# Editing an antibody Fv against PH0637

The target is the UPF0111 protein PH0637 from Pyrococcus horikoshii: MIKMQVWKKLFAKSPFKPLIRHAEVVVQTVETLEKALDSWARGDYENMKEYAKKVDDLEDIADKIKSELRDSITSKLLMPVQRTDILEYLHMQDKIADAAEDTAKWLLIKRNLDSIPNDIKDIILKMGKESIKAAKLVYEAIKQLDNVLESGFAEKEIKKEYKIIKQIEEVESKIDGLDSKLMEIVFTSELDWKDGLYILNIARTLSNISDKAKDTAERIRVLMNK

The starting antibody Fv is: VH: QVQLVQSGAEVKKPGASVKVSCETSGYTFTRYYISWVRQAPGHGLEWMGWISAYNGRTNYAQKLQGRVTMTTDTSTSTAYMELRSLRSDDTAVYYCARTSYLPGDYVRFDYWGQGTLVTVSS VL: DIQMTQSPSSVSASVGDRVTITCRASQGISSYLAWFQHKPGKAPKLLIYKASTLESGVPSRFSGSGSGTDFTLTISSLQPEDFATYYCQQYNTFPYTFGQGTRLEIK

A model of the two together, with the target as the first chain:
């Protein structure tokens, strides 16, 4: 809190700008995943495959940005901000992109989706939309943390930050509800067991996107309370 | 002006095969499925299966598995349904239907062929 | 396979009447249900898809409702051209099955 104010005066730049740059790529990654999911649900394997490749490329970019930031922080011993807190945030935020790539990898496994009931596809698409919303809220949260610093930790700006964090928690809770509904359908229908495993693994990777978004939001709480 | 025009009525003996054609026009053939549906006299509609005009993938009703083959010819925008080892209870009007497919939202059987009567009698 | 059961099997009605046809699925199909009109010697005609969405060019006197297992087709004011057989079809789970039909006749 006080250290961040002194940092700003001495260095003229927010320590959060690189994290915002990384978050932009994470958002692009999950937005591309949504396009892959839409193509997947339509049975359009070739377009889904192209979007899944783009998800992989964007995750690679996010990973490279993370590595550059990690190396820069490690090689600069004069950093006045707690290095561990920045690295922990970056780690959680990067896990959002990793989970999106995991989802894309699962989508590629099955070329013919005719055996998958449409209500299951609908729930997966809803989970995807909510997961993307969670990732976008993380982007807004890290941008708002920059505003909190710029304002000198004004109560008004801190309240805005907590509101965003609460929205992330609400989205995660909604995804838990969708996952429970999906689990019930999978285990109470006459779905082939391989299709069931396939669907539940997709759902797990989508839930992981929102779980990591929630974890990232908790790191913002830590950064604010210093 | 989407149209599906089917081949003419056929009379067959038990044990024979029939191949019904469905020539399409007025839309991009490779972007849709073609479903096949039949109606026996005095009975309701029965979905037989479908074929993707994009990649030729098929899915058949279990009752007909092993006796039915669905194919497409993208150069003529035509779908085909062949039913083998015909029995008297295969007597029906056979329809092709364009299937607009958006899983997770809707599947629309929006345009249908005129029907093809296949009669199986000794 | 998902069984689709329509009620009634037939109905006699007069022009101007309100007619209601029901369709029940043997297991949940969410809203993945279509309604078709079928007249002798003609192809089936799509009326409604996704339980309640009216197909383009279909008169607004037709409406659909329901989700899960119980669905309804309603004709608010019957017209002479509406005498036909009506089918529901689920398209949630392969194979996509039809109801047995409801025959709507002139009283």
């Amino acid at each position: 809190m006080i250290k961040m104010q002194v940092w700003k005066k001495l260095f003229a730049k927010s320590p959060f700008k690189p994290l915002i740059r990384h978050a932009e790529v994470v958002v692009q990654t999950v937005e591309t995943l949504e396009k892959a999911l839409d193509s997947w649900a339509r049975g359009d394997y070739e377009n889904m495959k192209e979007y899944a490749k783009k998800v992989d490329d964007l995750e690679d970019i996010a990973d490279k940005i993370k590595s550059e930031l990690r190396d820069s922080i490690t090689s600069k011993l004069l950093m006045p901000v707690q290095r561990t807190d920045i690295l922990e945030y970056l780690h959680m935020q990067d896990k959002i992109a990793d989970a999106a790539e995991d989802t894309a990898k699962w989508l590629l496994i099955k070329r013919n989706l005719d055996s998958i009931p449409n209500d299951i596809k609908d729930i997966i698409l809803k989970m995807g939309k909510e997961s993307i919303k969670a990732a976008k809220l993380v982007y807004e949260a890290i941008k708002q943390l920059d505003n909190v610093l710029e304002s000198g930790f004004a109560e008004k700006e801190i309240k805005k930050e907590y509101k965003i964090i609460k929205q992330i928690e609400e989205v995660e809770s909604k995804i838990d509800g969708l996952d429970s509904k999906l689990m019930e359908i999978v285990f109470t229908s006459e779905l082939d067991w391989k299709d069931g495993l396939y669907i539940l693994n997709i759902a797990r990777t989508l839930s992981n996107i929102s779980d990591k978004a929630k974890d990232t939001a908790e790191r913002i709480r830590v950064l604010m309370n210093k | 002006q989407v149209q599906l025009v089917q081949s003419g009525a056929e009379v067959k003996k038990p044990g024979a095969s029939v191949k019904v054609s469905c020539e399409t026009s007025g839309y991009t053939f490779t972007r849709y499925y073609i479903s096949w549906v039949r109606q026996a006299p005095g009975h309701g509609l029965e979905w037989m299966g479908w074929i993707s005009a994009y990649n030729g993938r098929t899915n058949y009703a279990q009752k007909l598995q092993g006796r039915v083959t669905m194919t497409t010819d993208t150069s003529t925008s035509t779908a085909y349904m062949e039913l083998r080892s015909l029995r008297s209870d295969d007597t029906a009007v056979y329809y092709c239907a364009r299937t607009s497919y958006l899983p997770g939202d809707y599947v629309r059987f929006d345009y249908w062929g005129q029907g093809t009567l296949v009669t199986v009698s000794s | 396979d998902i069984q689709m059961t329509q009620s009634p099997s037939s109905v006699s009605a007069s022009v101007g009447d309100r007619v209601t046809i029901t369709c029940r699925a043997s297991q949940g199909i969410s809203s993945y249900l279509a309604w078709f009109q079928h007249k002798p010697g003609k192809a089936p005609k799509l009326l409604i898809y996704k339980a309640s969405t009216l197909e383009s060019g279909v008169p607004s006197r037709f409406s659909g409702s329901g989700s899960g297992t119980d669905f309804t087709l309603t004709i608010s004011s019957l017209q002479p051209e509406d005498f036909a057989t009506y089918y529901c079809q689920q398209y949630n789970t392969f194979p996509y099955t039809f109801g047995q039909g409801t025959r709507l006749e002139i009283k």

Numbering is sequential along each chain, not by an antibody scheme. Binder residues carry VH or VL, and all others are the target's.

The site combines helices and loops. At the start, CDR-H3 meets Ala41, Arg42 and Lys121, CDR-H2 reaches Asn112 and Asp114, and CDR-L1 and CDR-L3 gather around Asn118 and Asp119.

All structures and outcomes are computed rather than measured, with binding changes reflecting how a prediction rates each mutant's interface. Each mutant is made from, and compared with, the best design so far, called the parent.

## 1. VH Y33G + VL F94W

Q: VH Tyr33 in CDR-H1 and VL Phe94 in CDR-L3 both graze Asp114. What happens when one ring goes and the other grows?

A: The mutant is slightly inferior by the score, so the parent stays. VL Trp94 rests on Asp114 and hydrogen-bonds to its backbone, but VH Gly33 makes no lasting contact and VH Pro103 leaves Lys121. The losses may outweigh the gain.

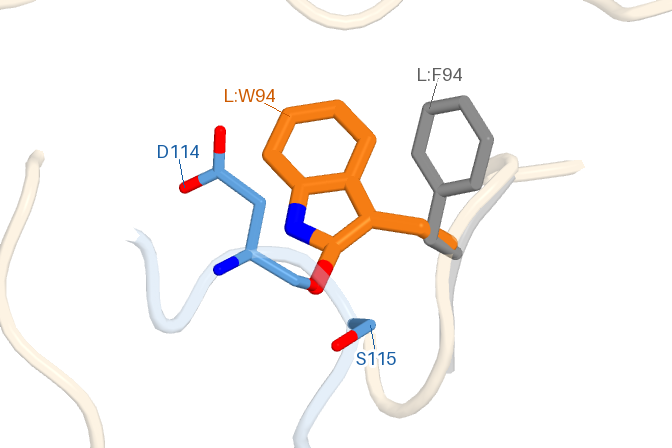
VL F94W near Asp114 and Ser115, with the old side chain gray, the new one orange and target residues blue. Dashes in these pictures mark polar contacts in a single prediction; some don't hold up in repeat predictions, and the text doesn't count them.

## 2. VL N92A

Q: VL Asn92 in CDR-L3 hydrogen-bonds to the backbones of Asn118 and Asp119 and to the Asp119 side chain. How does alanine compare?

A: It is computed to be highly unfavorable and is dropped. The binder can no longer be placed reliably, which suggests that the asparagine amide anchors the interface through bonds a methyl group cannot make.

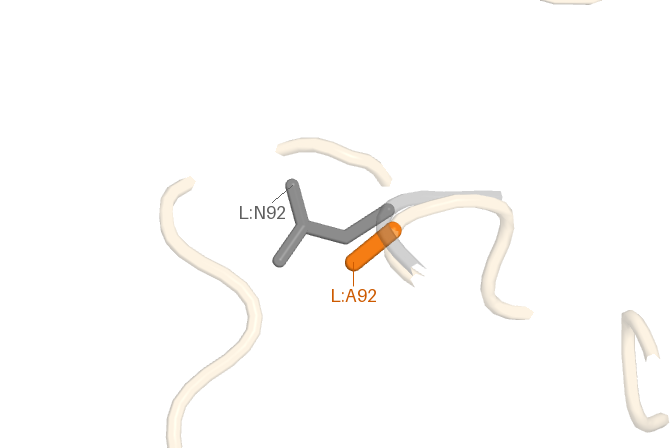
VL N92A, with the old binder laid onto the new pose and no target residue close enough to draw.

## 3. VH R31D + VH Y106W

Q: Neither VH Arg31 in CDR-H1 nor VH Tyr106 in CDR-H3 steadily touches the target. What do a reversed charge and a larger ring do?

A: The mutant is superior by the score and becomes the parent. VH Trp106 lies against Ala41, Asn118, Lys121, Asp122 and Leu125 and hydrogen-bonds to Asp122, while VH Asp31 stays unengaged. The indole's broad face and NH donor offer a plausible explanation, though neither edit is tested alone.

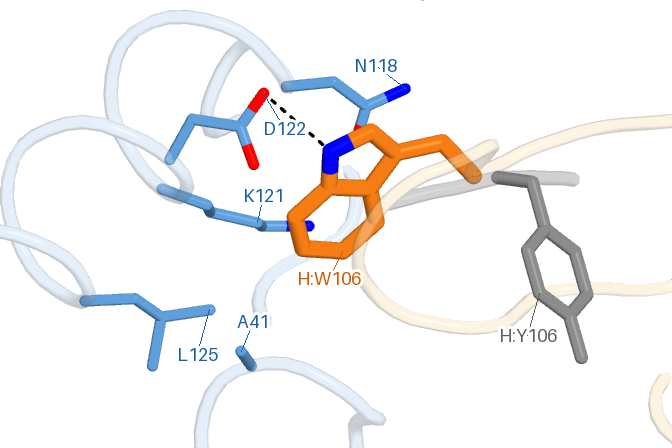
VH Y106W with Ala41, Asn118, Lys121, Asp122 and Leu125.

## 4. VH Y33G + VH L102Y

Q: VH Tyr33 grazes Asp114, and VH Leu102 in CDR-H3 grazes Arg42. How do glycine and tyrosine fare there?

A: The pair is computed to be unfavorable and is not kept. VH Tyr102 meets Ala41 and Arg42, and VH Asp31 forms a salt bridge with Arg42. However, hydrogen bonds from VH Asn59 to Asp114 and VH Tyr101 to Lys121 disappear, perhaps at greater cost.

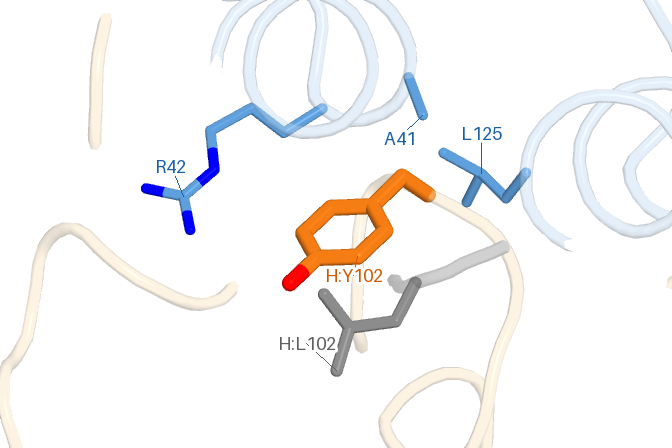
VH L102Y near Ala41, Arg42 and Leu125, with the old binder laid onto the new pose.

## 5. VL Q27K + VL T93I

Q: VL Gln27 in CDR-L1 just reaches Glu190, and VL Thr93 in CDR-L3 brushes Pro117. What comes of a positive charge and a more hydrophobic side chain?

A: The mutant is about level by the score, and the parent stays. VL Lys27 forms a salt bridge with Glu190 and VL Ile93 sits against Pro117. VH Tyr101 and VH Pro103 come off Arg42, possibly cancelling those gains.

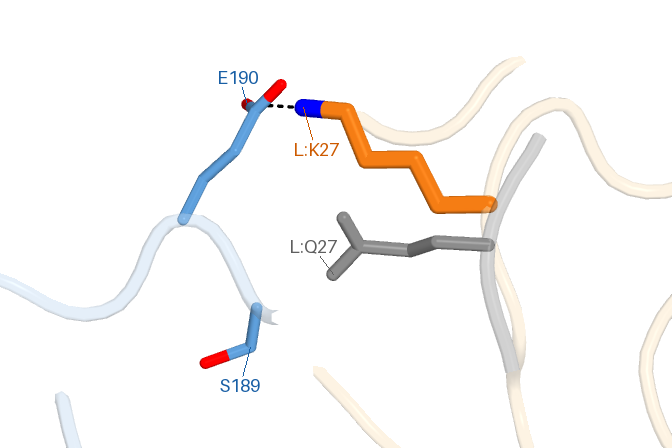
VL Q27K beside Ser189 and Glu190.

## 6. VH Y33G + VL Q27R + VL A34N

Q: VH Tyr33 and VL Gln27 lightly touch Asp114 and Glu190 respectively, while VL Ala34 in CDR-L1 has no steady partner. How does this combination compare?

A: Slightly superior by the score, it becomes the parent. VL Arg27 pairs its charge with Glu190, while VH Gly33 and VL Asn34 stay off the target. New hydrogen bonds from VL Ser30 to Asp119 and VL Tyr96 to Asn118 suggest a partly indirect benefit.

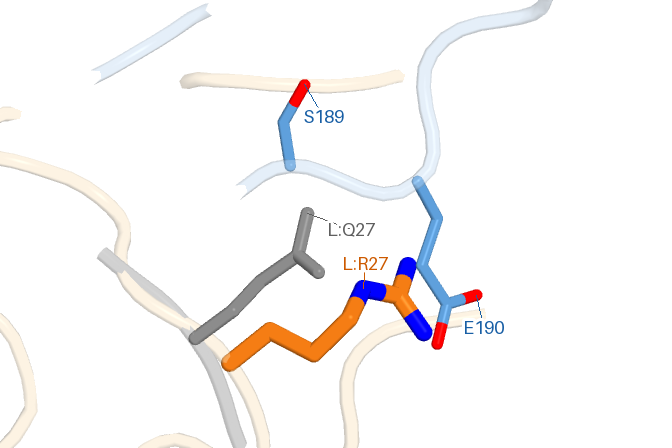
VL Q27R beside Ser189 and Glu190.

## 7. VH P103F + VL R27Q + VL N34A

Q: VH Pro103 in CDR-H3 rests on Leu125, VL Arg27 pairs with Glu190, and VL Asn34 is unengaged. What if phenylalanine comes in and both VL positions revert?

A: The result is inferior by the score and is discarded. VH Phe103 touches Ala41 and Leu125, but the Glu190 salt bridge goes, as does one between VH Arg57 and Asp114. Proline's rigidity may matter more than added surface, though the reversions cloud the comparison.

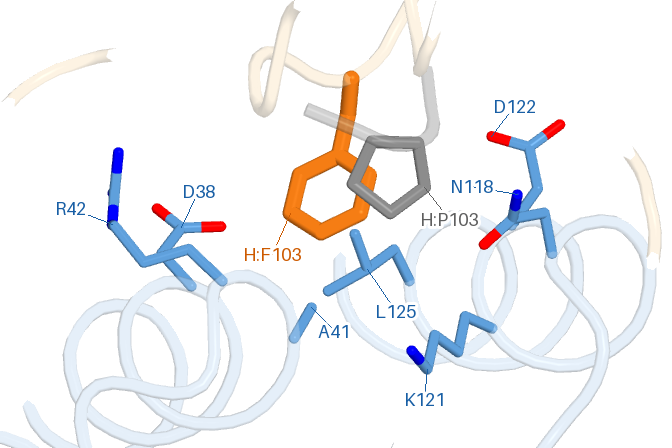
VH P103F with nearby residues including Ala41, Arg42 and Leu125.

## 8. VH Y54H + VH W106H

Q: VH Tyr54 in CDR-H2 hydrogen-bonds to Asp44 and Asn47, and VH Trp106 lies against Asn118. What does histidine at both positions do?

A: The change is computed to be roughly neutral, and the parent stays. VH His54 keeps the Asp44 bond, while VH His106 only skims Asp122. Fresh packing of VH Leu102 on Arg42 and VL Tyr32 on Asp122 may compensate for the smaller ring.

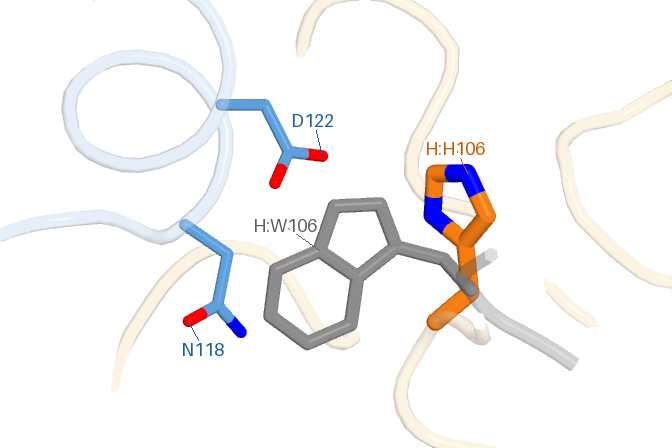
VH W106H beside Asn118 and Asp122.

## 9. VH Y101K + VH P103H

Q: In CDR-H3, VH Tyr101 leans on Arg42 and VH Pro103 on Leu125. How do lysine and histidine compare?

A: They are computed to be unfavorable and are dropped. The binder shifts, VH Lys101 finds no partner, and VH His103 meets Asp114 and the Ile116 backbone. VH Trp106 leaves Asn118, suggesting that the edits disturb how the loop is seated.

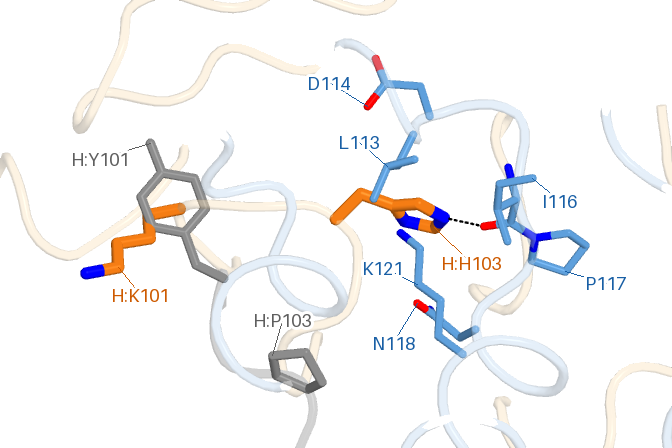
VH P103H + VH Y101K near Asp114, Ile116 and Asn118, with the old binder laid onto the new pose.

## 10. VH V107E + VL R27Q + VL N34A

Q: VH Val107 in CDR-H3 and VL Asn34 lack steady contacts, while VL Arg27 pairs with Glu190. What happens when glutamate accompanies the two reversions?

A: The mutant is inferior by the score, so the parent remains. VH Glu107 hardly reaches Asn118, VL Gln27 hydrogen-bonds to Glu190, and VL Tyr32 loses its bond to Asp122. A carboxylate may be poorly suited so near this acidic helix.

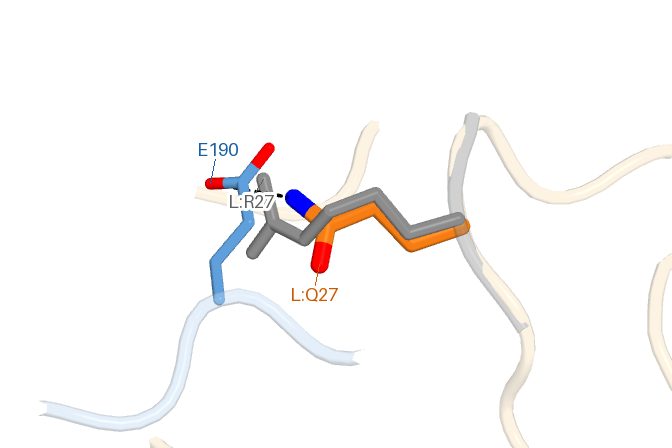
VL R27Q beside Glu190.

## 11. VL R27Q + VL G28S + VL F94Y

Q: VL Arg27 pairs with Glu190, neighboring VL Gly28 is unengaged, and VL Phe94 rests on Asp114. What follows from removing the charge and adding hydroxyls?

A: This set is computed to be favorable and becomes the parent. VL Gln27 only brushes Glu190, VL Ser28 stays unengaged, and VL Tyr94 still rests on Asp114. These contacts do not explain the gain, but the Glu190 salt bridge appears dispensable.

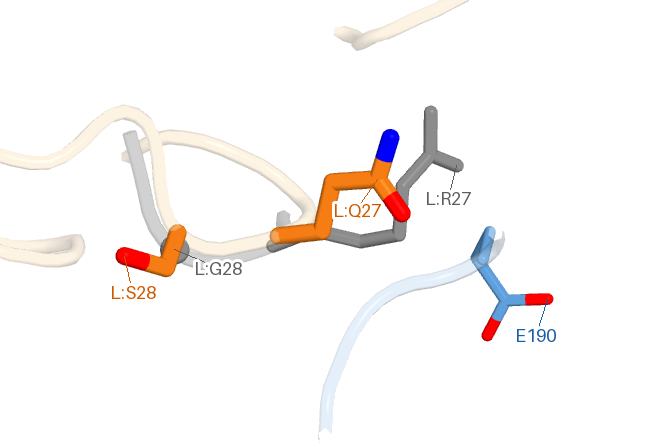
VL R27Q + VL G28S beside Glu190.

## 12. VH P103F + VH W106L

Q: VH Pro103 touches Leu125, while VH Trp106 spans Ala41, Asn118 and Lys121 and hydrogen-bonds to Asp122. How do phenylalanine and leucine fare?

A: Inferior by the score, the pair is set aside. VH Phe103 turns to Asp38 and Lys129, and VH Leu106 keeps only Asn118 and Lys121. Leucine's lack of a ring and a side-chain donor may contribute, as may losing proline.

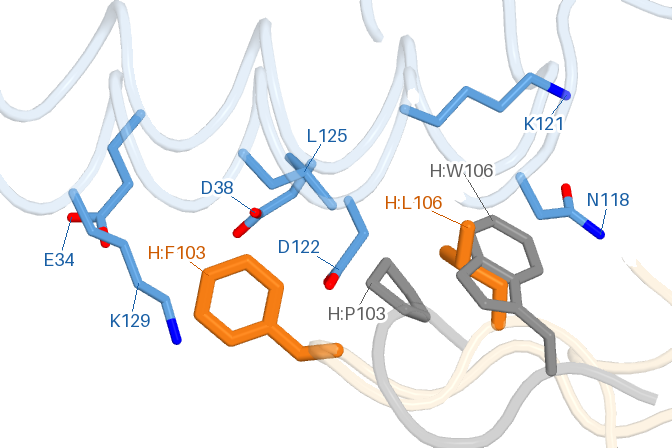
VH W106L + VH P103F with residues including Asp38, Asn118, Lys121 and Lys129.

## 13. VH V107Y + VL N34A

Q: VH Val107 now grazes Asn118, and VL Asn34 remains off the target. What do tyrosine and alanine bring?

A: The edits are computed to be unfavorable and are not kept. VH Tyr107 presses against Asn118, but VH Pro103 leaves Leu125, VH Trp106 leaves Lys121, and VH Arg57 loses its Asp114 salt bridge. The bulky ring may displace its neighbors.

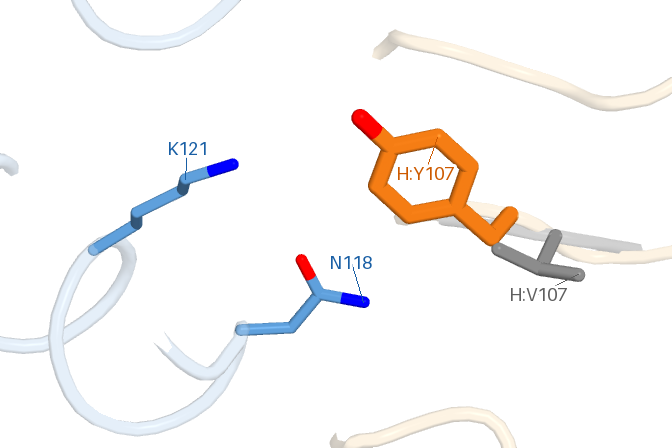
VH V107Y beside Asn118 and Lys121.

## 14. VH L102K + VL S28Y + VL S31D + VL N34A + VL T93Y

Q: VH Leu102 brushes Arg42 and VL Thr93 brushes Pro117, while VL Ser28, VL Ser31 and VL Asn34 in CDR-L1 lack steady contacts. How do these edits add up?

A: The mutant is slightly superior by the score and becomes the parent. VL Tyr93 settles against Pro117, and VH Pro103 gains Arg42. VL Tyr28 skims Asp119 and Ile185, VH Lys102 skims Arg42, and the other edited residues stay unengaged. Aromatic rings pack well on proline, which may help, but no edit is isolated.

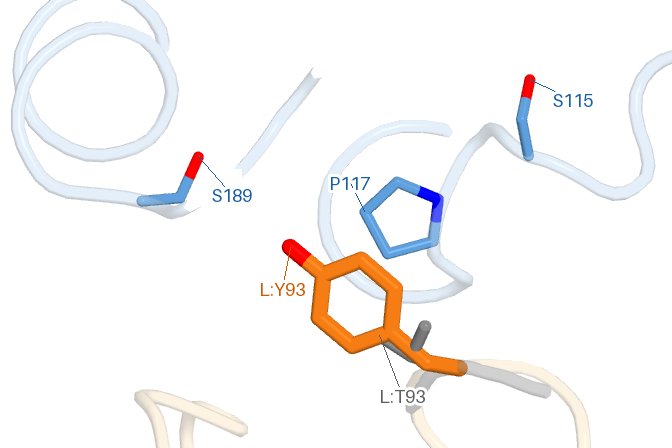
VL T93Y with Ser115, Pro117 and Ser189.

## 15. VH W106S + VL Y96T

Q: VH Trp106 covers Ala41, Asn118, Lys121 and Asp122, and VL Tyr96 in CDR-L3 hydrogen-bonds to Asn118. How do small hydroxyl side chains compare?

A: They are far inferior by the score, and the parent stays. Neither holds a target contact, and VH Pro103 moves from Arg42 and Leu125 to Asn118 and Lys121. Both replacements are probably too short to reach the helix.

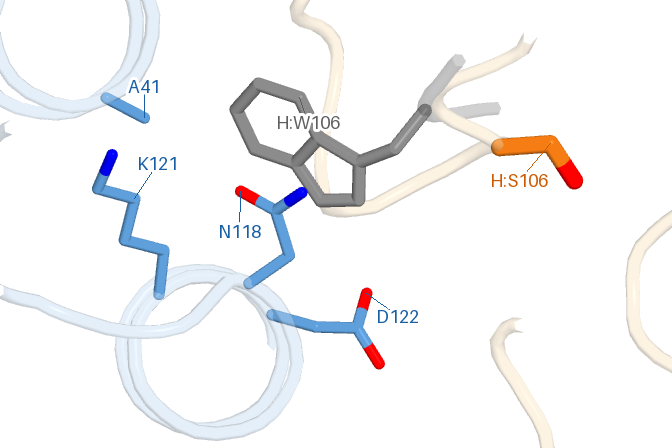
VH W106S with Ala41, Asn118, Lys121 and Asp122.

## 16. VH P103H

Q: VH Pro103 sits against Ala41, Arg42 and Leu125. What does histidine do on its own?

A: The edit is computed to be unfavorable and is dropped. VH His103 hydrogen-bonds to Asn118 and the Ala41 backbone, but VH Trp106 loses Asn118, Lys121 and its Asp122 bond. VH Asp105 also nears the like-charged Asp122. Histidine seems to gain its bonds at the expense of the rest of the loop.

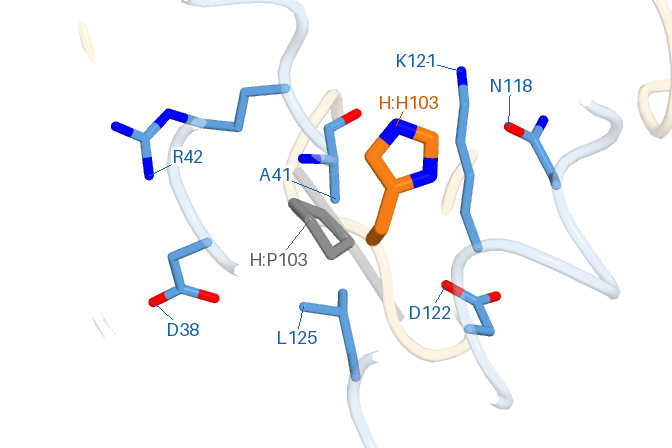
VH P103H with residues including Ala41, Asn118, Asp122 and Leu125.

## 17. VH G56K + VL Y28R

Q: VH Gly56 in CDR-H2 is unengaged, and VL Tyr28 skims Asp119 and Ile185. What do positive charges do here?

A: The score is essentially unchanged, so the parent stays. Neither new side chain finds a steady partner, probably leaving both charges in solvent.

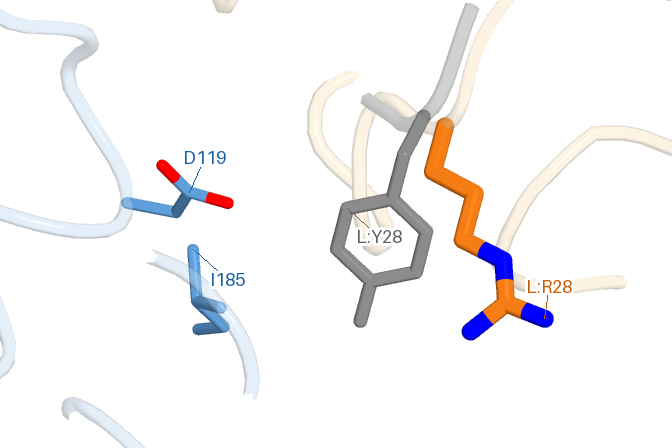
VL Y28R near Asp119 and Ile185.

## The final design

Mutant 14 is the overall best, far superior to the start by the score and with a confidently predicted interface. It carries VH R31D + Y33G + L102K + Y106W and VL G28Y + S31D + T93Y + F94Y.

Its sequence is: VH: QVQLVQSGAEVKKPGASVKVSCETSGYTFTDYGISWVRQAPGHGLEWMGWISAYNGRTNYAQKLQGRVTMTTDTSTSTAYMELRSLRSDDTAVYYCARTSYKPGDWVRFDYWGQGTLVTVSS VL: DIQMTQSPSSVSASVGDRVTITCRASQYISDYLAWFQHKPGKAPKLLIYKASTLESGVPSRFSGSGSGTDFTLTISSLQPEDFATYYCQQYNYYPYTFGQGTRLEIK

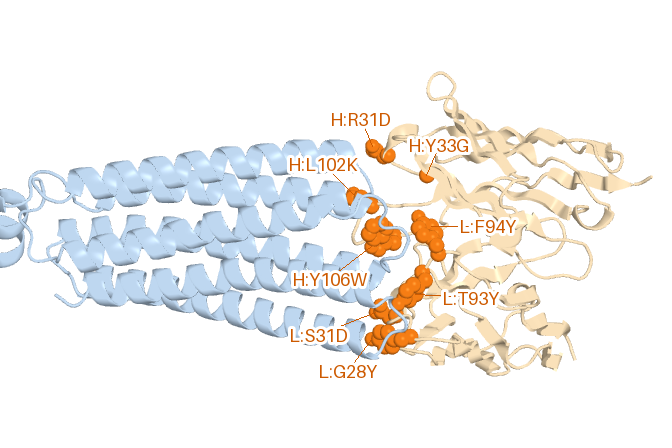
The final complex, with the target pale blue, the binder pale orange and side chains that differ from the start as orange spheres.

## What this target wants

The predictions favor hydrogen-bonding groups around Asn118, Asp119 and Asp122. VL Asn92 has the clearest support, and VL Ser30, VL Tyr32 and VL Tyr96 extend its network. In CDR-H3 they favor compact VH Pro103 against Ala41, Arg42 and Leu125, with a ring that can donate a hydrogen bond at VH 106. Tryptophan covers that surface best, though histidine is tolerated in one combination.

Around this core, the favored design sets VL Tyr93 on Pro117 and VH Tyr54 at Asp44, and surrounds Asp114 with VH Arg57, VH Asn59 and VL Tyr94.

The predictions disfavor removing the VL Asn92 amide or putting aromatic rings at VH 103. Combined edits also argue against leucine or serine at VH 106 and glutamate or tyrosine at VH 107. A salt bridge to Glu190 brings no consistent predicted gain, and any new contact is best weighed against those it displaces.